# Side-chain replacements in a minibinder against an actinomycete 5'-deoxynucleotidase

Target, a 5'-deoxynucleotidase from Actinomycetes: MTEELTQVARFLYEAGTLKQSKRTGWWMAGVRDPESVAEHSWRTSLIASIIAKLEGADPARAAFLAVWHDSQETRTGDVNHLAKKYGAGEADPAVVTADQVAGMPEALASTVRELISEYEARESPEAICARDADKLECMLQGIEYKAQGYQHAQRWIDNSRGRLVTKTANELADQLLATDPLDWLRSTLGESN

Starting minibinder: NDDDEDEEEDEEFLEDMLANVEERLREYREAGDDSPQHARQIRILERMAAALQRALARVRARQ

Predicted complex (target, then binder):
Amino acid sequence: MTEELTQVARFLYEAGTLKQSKRTGWWMAGVRDPESVAEHSWRTSLIASIIAKLEGADPARAAFLAVWHDSQETRTGDVNHLAKKYGAGEADPAVVTADQVAGMPEALASTVRELISEYEARESPEAICARDADKLECMLQGIEYKAQGYQHAQRWIDNSRGRLVTKTANELADQLLATDPLDWLRSTLGESN
Amino acid sequence: NDDDEDEEEDEEFLEDMLANVEERLREYREAGDDSPQHARQIRILERMAAALQRALARVRARQ
Repeated sequence: MTEELTQVARFLYEAGTLKQSKRTGWWMAGVRDPESVAEHSWRTSLIASIIAKLEGADPARAAFLAVWHDSQETRTGDVNHLAKKYGAGEADPAVVTADQVAGMPEALASTVRELISEYEARESPEAICARDADKLECMLQGIEYKAQGYQHAQRWIDNSRGRLVTKTANELADQLLATDPLDWLRSTLGESN
Repeated sequence: NDDDEDEEEDEEFLEDMLANVEERLREYREAGDDSPQHARQIRILERMAAALQRALARVRARQ
């Protein structure tokens, strides 16, 4: 087994820890057992592809940016907005990513560094779509938690709603606010509204 | 990011968030789980509580 593939294998085990890494903002909202970073990243990738397709950008690129966007959180943890404002400083994502991919095949390592750089720069259409997807996923999760009785989730809903950039994300947000989270299930089960 | 600083400085809201974090922290400390992942969760909760305490101190000083 090559040393380079050994580093990839180590990273794959490292990335798996995102399945146990909590989205810490929801602890503040009173959610006892919040979603994981992995769950957030997956739905963000799904949303990124949808926004990008409807915006005329590249949906594959946007999803690729989104699936990697929180990969550094295996090392930093999920640093929520208040922790950033009133806590320790932020680690530079580019530095953390460089450490994570060190020793991997260069074609892979350079690709990952470029994804993180593109996402953080917020300049390409795909990065703008992926960043909107991140905010919209948070809004969506907040709506779901509020429906479960977590009233403080409203702050996350409002904050995320106010930061969307693309026309598509803004229009989707309006529809999400107007749609009951369980409507799809009731329809699927044949229940009347 | 400066855009992230808006409307979350309400004293009552911060008090509620701190109470929620402290409850989770108490639960995690009492669970008796020695795993490294559990210890990491405790450290995260401790940092969050400290940040919320600093936020509360700043809000209270403005009054």

All structures and binding effects here are model predictions, and experiments might show something different.

## 1. E5→A and L52→V

This candidate is predicted to bind worse than the starting design, which is kept. Binder loop residue E5 rests against target K85, a contact alanine does not maintain. In helix 2, L52 leans on target M28, whereas the shorter valine only grazes M28 and L82. Either loss of reach could be responsible.

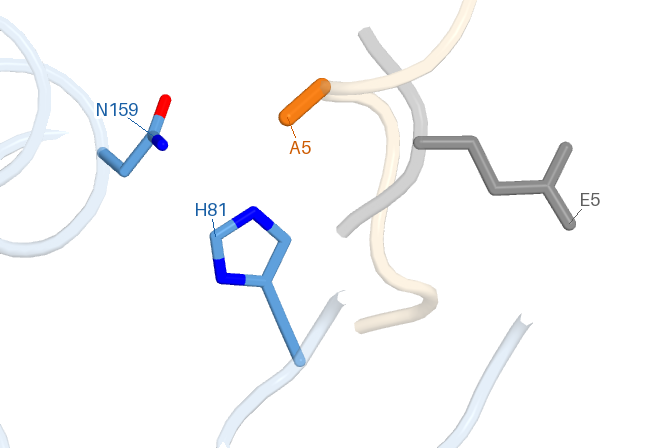
E5→A near target H81 and N159, with the old binder laid onto the new pose, the old side chain in gray, the new in orange and target residues in blue. Dashes in these pictures mark polar contacts in a single prediction; the text follows the consensus of the predictions, so the two can differ.

## 2. E8→R, I44→R and R58→N

Together these replacements are predicted to be deleterious and are dropped. In binder helix 2, I44 sits against target T24, while arginine skims T24, W27 and their neighbors without settling, perhaps too long for the site. Binder N58 keeps little of arginine's contact with target Y86, and loop position 8 loses its faint touch on target R155.

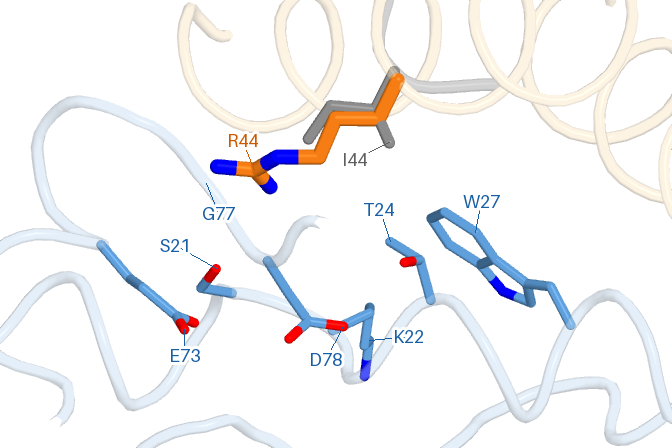
I44→R among target S21, K22, T24, W27, E73, G77 and D78.

## 3. L14→Y and D16→S

The pair is predicted to bind worse, so neither helix 1 replacement is kept. Binder Y14 reaches target L82, where leucine had no stable partner. Binder S16 retains aspartate's hydrogen bond to target H152 but loses the packing against it. The added contact evidently does not ensure a better design.

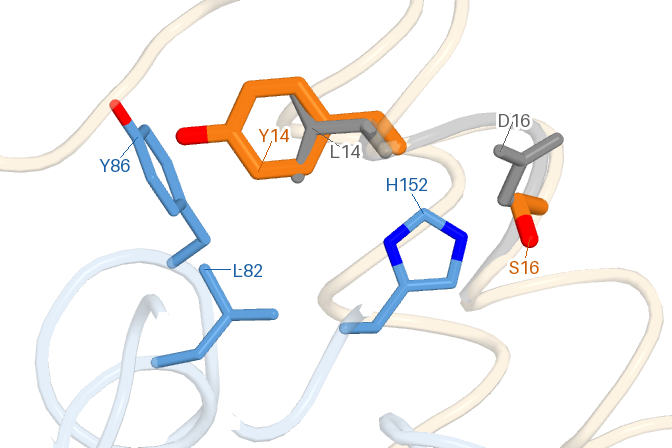
D16→S and L14→Y with target L82, Y86 and H152.

## 4. N20→Y and R24→Y

With these helix 1 tyrosines, the candidate is predicted to bind far worse and is discarded. Binder N20 hydrogen-bonds to the backbone of target M28; tyrosine gives that up to lie against target A29, G30 and H152. Binder Y24, like arginine, contacts target W27 and R32, and adds a bond to the G30 backbone. However, binder V21 loses its packing with target M28, and binder D16 with target H152, suggesting that the rings disturb the helix's fit.

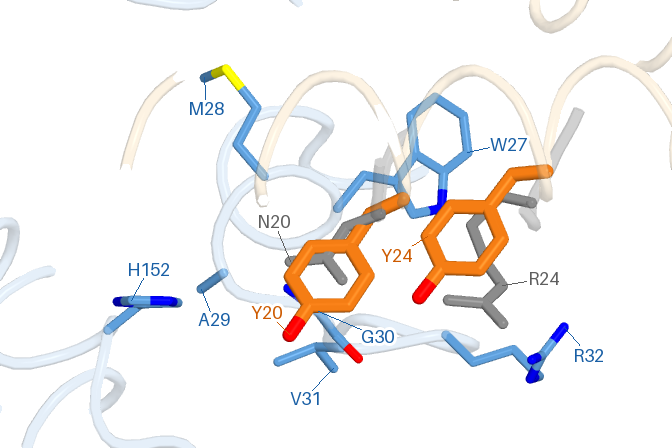
N20→Y and R24→Y beside target W27 through R32 and H152.

## 5. E7→Q, E8→Y and V21→W

The predicted effect is strongly deleterious, and the starting design stays. The binder cannot be placed reliably, so the new contacts offer no explanation. Originally, binder loop residues E7 and E8 make little or no contact, while V21 in helix 1 nestles against target M28. Tryptophan may be too bulky there, but that is untested on its own.

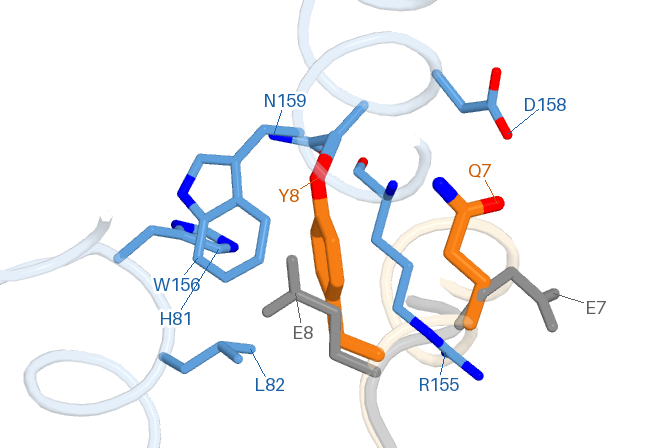
E8→Y and E7→Q with target H81, L82, R155, W156, D158 and N159.

## 6. E7→F, F13→L and R58→L

This combination is predicted to be neutral and is not adopted. Binder F13 in helix 1 lies against target H152, R155 and W156. Leucine loses W156, but the new phenylalanine at previously unengaged loop position 7 meets R155 and W156, possibly compensating. Binder L58 preserves arginine's contact with target Y86.

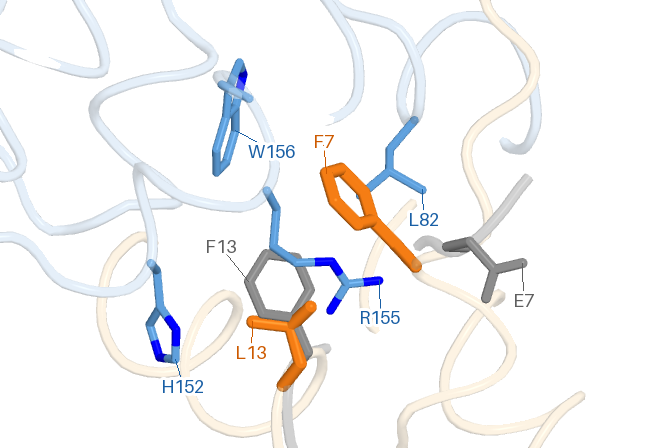
F13→L and E7→F near target L82, H152, R155 and W156.

## 7. F13→Y, L14→F and L45→K

Here the candidate is predicted to bind worse and is set aside. It takes a different pose: binder Y13 leaves the target's H152, R155 and W156 for R122, and the formerly unengaged binder position 14 meets target R163 and V165. In helix 2, K45 loses leucine's contact with target W27 and merely brushes P125. A charge in place of that hydrophobic contact may disfavor the original pose.

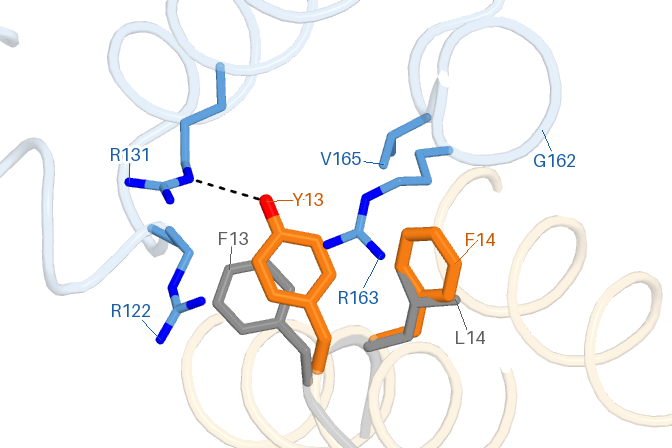
F13→Y and L14→F with target R122, R131, G162, R163 and V165, the old binder laid onto the new pose.

## 8. N1→S and D6→E

The candidate is predicted to bind about as well as the best design so far, which remains in place. Binder position 1 has no lasting target contact either way. The longer E6 trades aspartate's faint touch on target R163 for contact with H81, a conservative loop change with no apparent payoff.

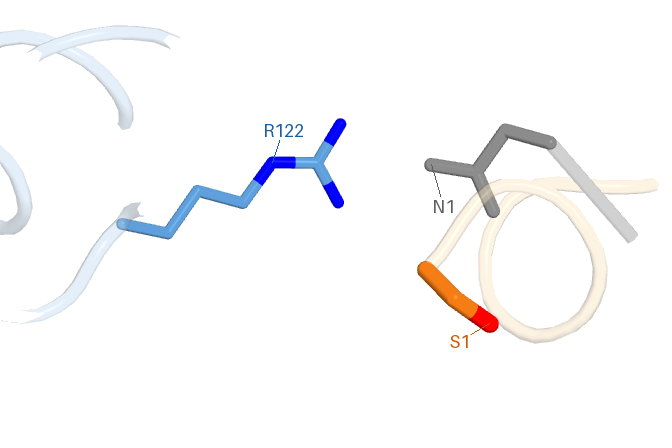
N1→S with target R122, the old binder laid onto the new pose.

## 9. E7→R, E8→A and R40→E

These replacements are predicted to be neutral and are not retained. Binder loop positions 7 and 8 contribute little before or after. In helix 2, R40 donates hydrogen bonds to the backbone of target E73 and T74, which glutamate cannot do. The pose shifts, and the binder also loses its hydrogen bonds to target H152 and Y86. The contacts do not explain why this costs so little.

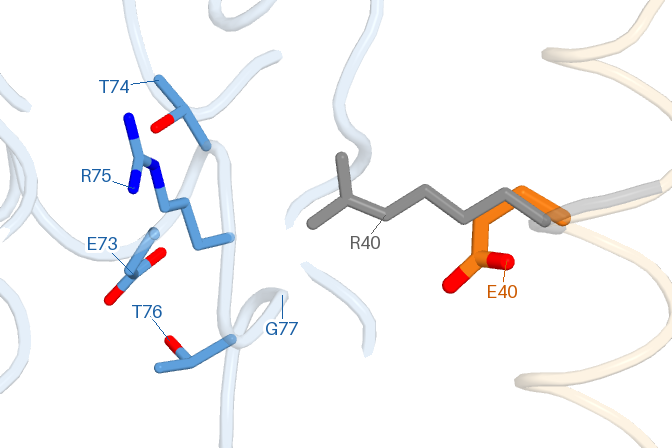
R40→E beside target E73, T74, R75, T76 and G77.

## 10. D4→E, D6→Y and L45→F

This set is predicted to bind much worse and is dropped. Binder position 4 stays marginal, while Y6 exchanges a slight touch on target R163 for contacts with H81, L82 and K85. Binder F45 meets target W27, as leucine does. Crowding by either ring is possible, but the contacts do not account for so large a decline.

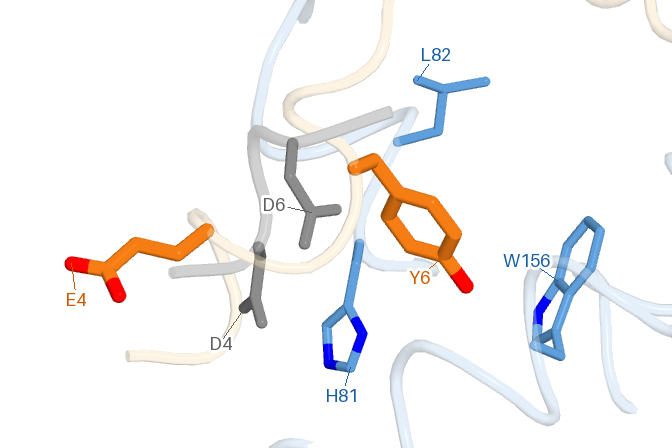
D6→Y and D4→E near target H81, L82 and W156, with the old binder laid onto the new pose.

## 11. E7→Y, D10→Q and R40→L

The trio is predicted to be deleterious, leaving the starting design in place. Binder loop residue D10 forms a salt bridge with target R155, which neutral glutamine cannot sustain. Binder L40 loses arginine's backbone hydrogen bonds, and Y7 only grazes target H81 and N159. Since candidate 9 tolerates losing R40, the missing salt bridge is the likelier cause.

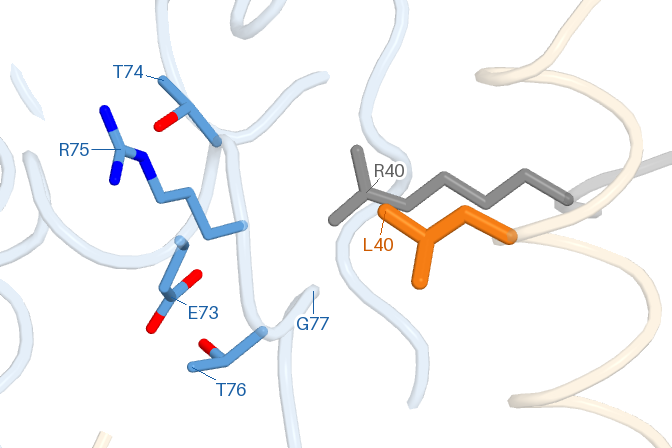
R40→L beside target E73, T74, R75, T76 and G77.

## 12. D3→N, L52→R and R54→G

Predicted to bind worse, this candidate is also left behind. Binder N3 loses a faint contact with target R163. Binder R52 still meets target M28, but brings a charge to a nonpolar site. Binder G54 gives up arginine's hydrogen bond to the target Y86 backbone and may loosen helix 2. The pose shifts, separating binder A55 from Y86.

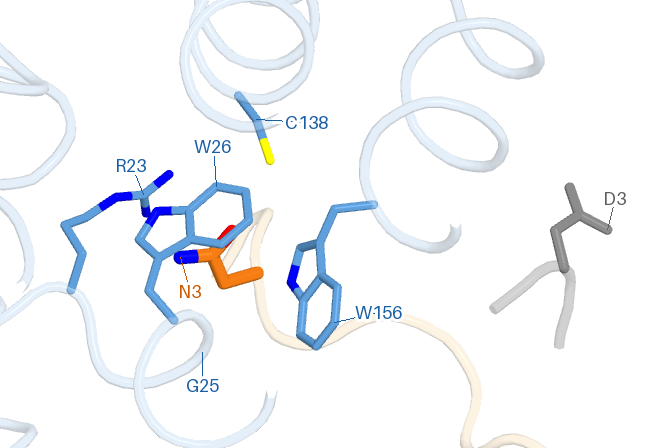
D3→N with target R23, G25, W26, C138 and W156, the old binder laid onto the new pose.

## 13. M17→A and R54→Q

This candidate is predicted to bind better and becomes the best design so far. In helix 1, binder M17 contacts target M28 and L82, while alanine keeps only M28. Binder Q54 loses the hydrogen bond to target Y86 and just brushes it. The contacts alone do not explain the gain. Alanine may let the helix sit more comfortably, and glutamine, unlike glycine, suits a helix.

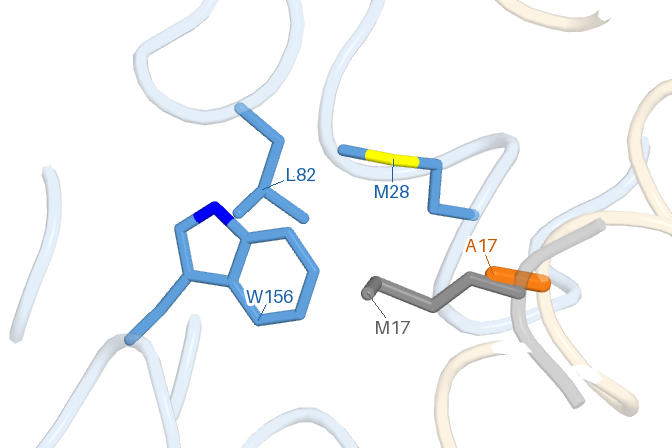
M17→A with target M28, L82 and W156.

## 14. D3→W and R58→L

Added to candidate 13, these replacements are predicted to be neutral and are not carried forward. Binder W3 reaches target H81, R155 and W156, where aspartate had no stable contact; ordering a flexible loop may offset that gain. Binder L58 again preserves contact with target Y86, suggesting that this site needs no positive charge.

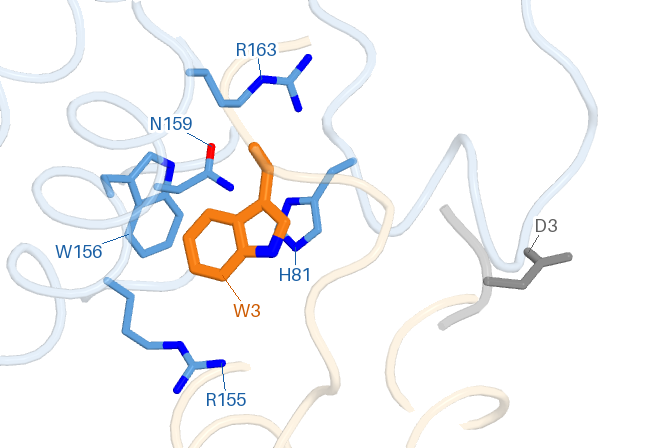
D3→W near target H81, R155, W156, N159 and R163, with the old binder laid onto the new pose.

## 15. E27→D, Q41→D and I44→T

Relative to candidate 13, this set is predicted to be beneficial, and all three replacements are kept. Binder D27 maintains glutamate's salt bridge with target R32, while binder R24 gains one with target D33. In helix 2, D41 gives up glutamine's bond to the target Q20 backbone and rests against W27. Binder T44 contacts both target T24 and W27, where isoleucine met T24. The shorter side chains may allow a closer fit, though none can be credited individually.

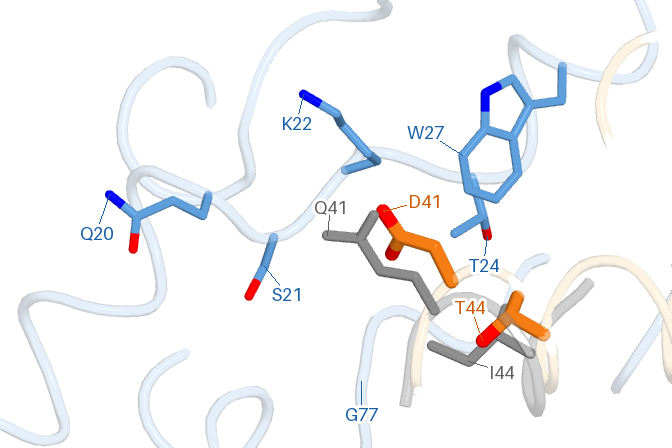
Q41→D and I44→T with target Q20, S21, K22, T24, W27 and G77.

## What this target wants from a binder

Candidate 15 is the best overall, carrying M17→A, E27→D, Q41→D, I44→T and R54→Q. It is predicted to bind far better than the start, with a confidently modelled interface.

Final sequence: NDDDEDEEEDEEFLEDALANVEERLRDYREAGDDSPQHARDIRTLERMAAALQQALARVRARQ

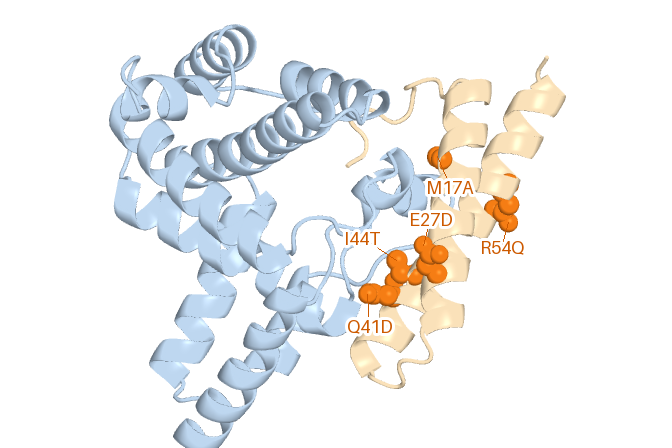
The final complex, with the target in pale blue, the binder in pale orange and side chains that differ from the start as orange spheres.

The predictions favor a close, largely nonpolar fit around target T24, W27 and M28. Binder A17, V21, D41 and T44 supply compact side chains, alongside Y28 and the aliphatic L45, M48 and L52. Binder F13 lays an aromatic ring against target H152, R155 and W156, while binder A51, A55 and R58 cover target Y86, with leucine apparently tolerated at 58.

Around this core, the favored design pairs binder acids D10 and D27 with target R155 and R32, and binder R24 with target D33. Short polar side chains at binder positions 16 and 20 hydrogen-bond to target H152 and the M28 backbone.

The predictions lean against large rings at binder positions 14, 20, 21, 24 and 45, positive charges at 44, 45 and 52, and removing the acid at 10. Extra aromatic contacts from the binder's N-terminal loop bring no predicted gain. Because every candidate combines replacements, these preferences for individual positions remain inferences.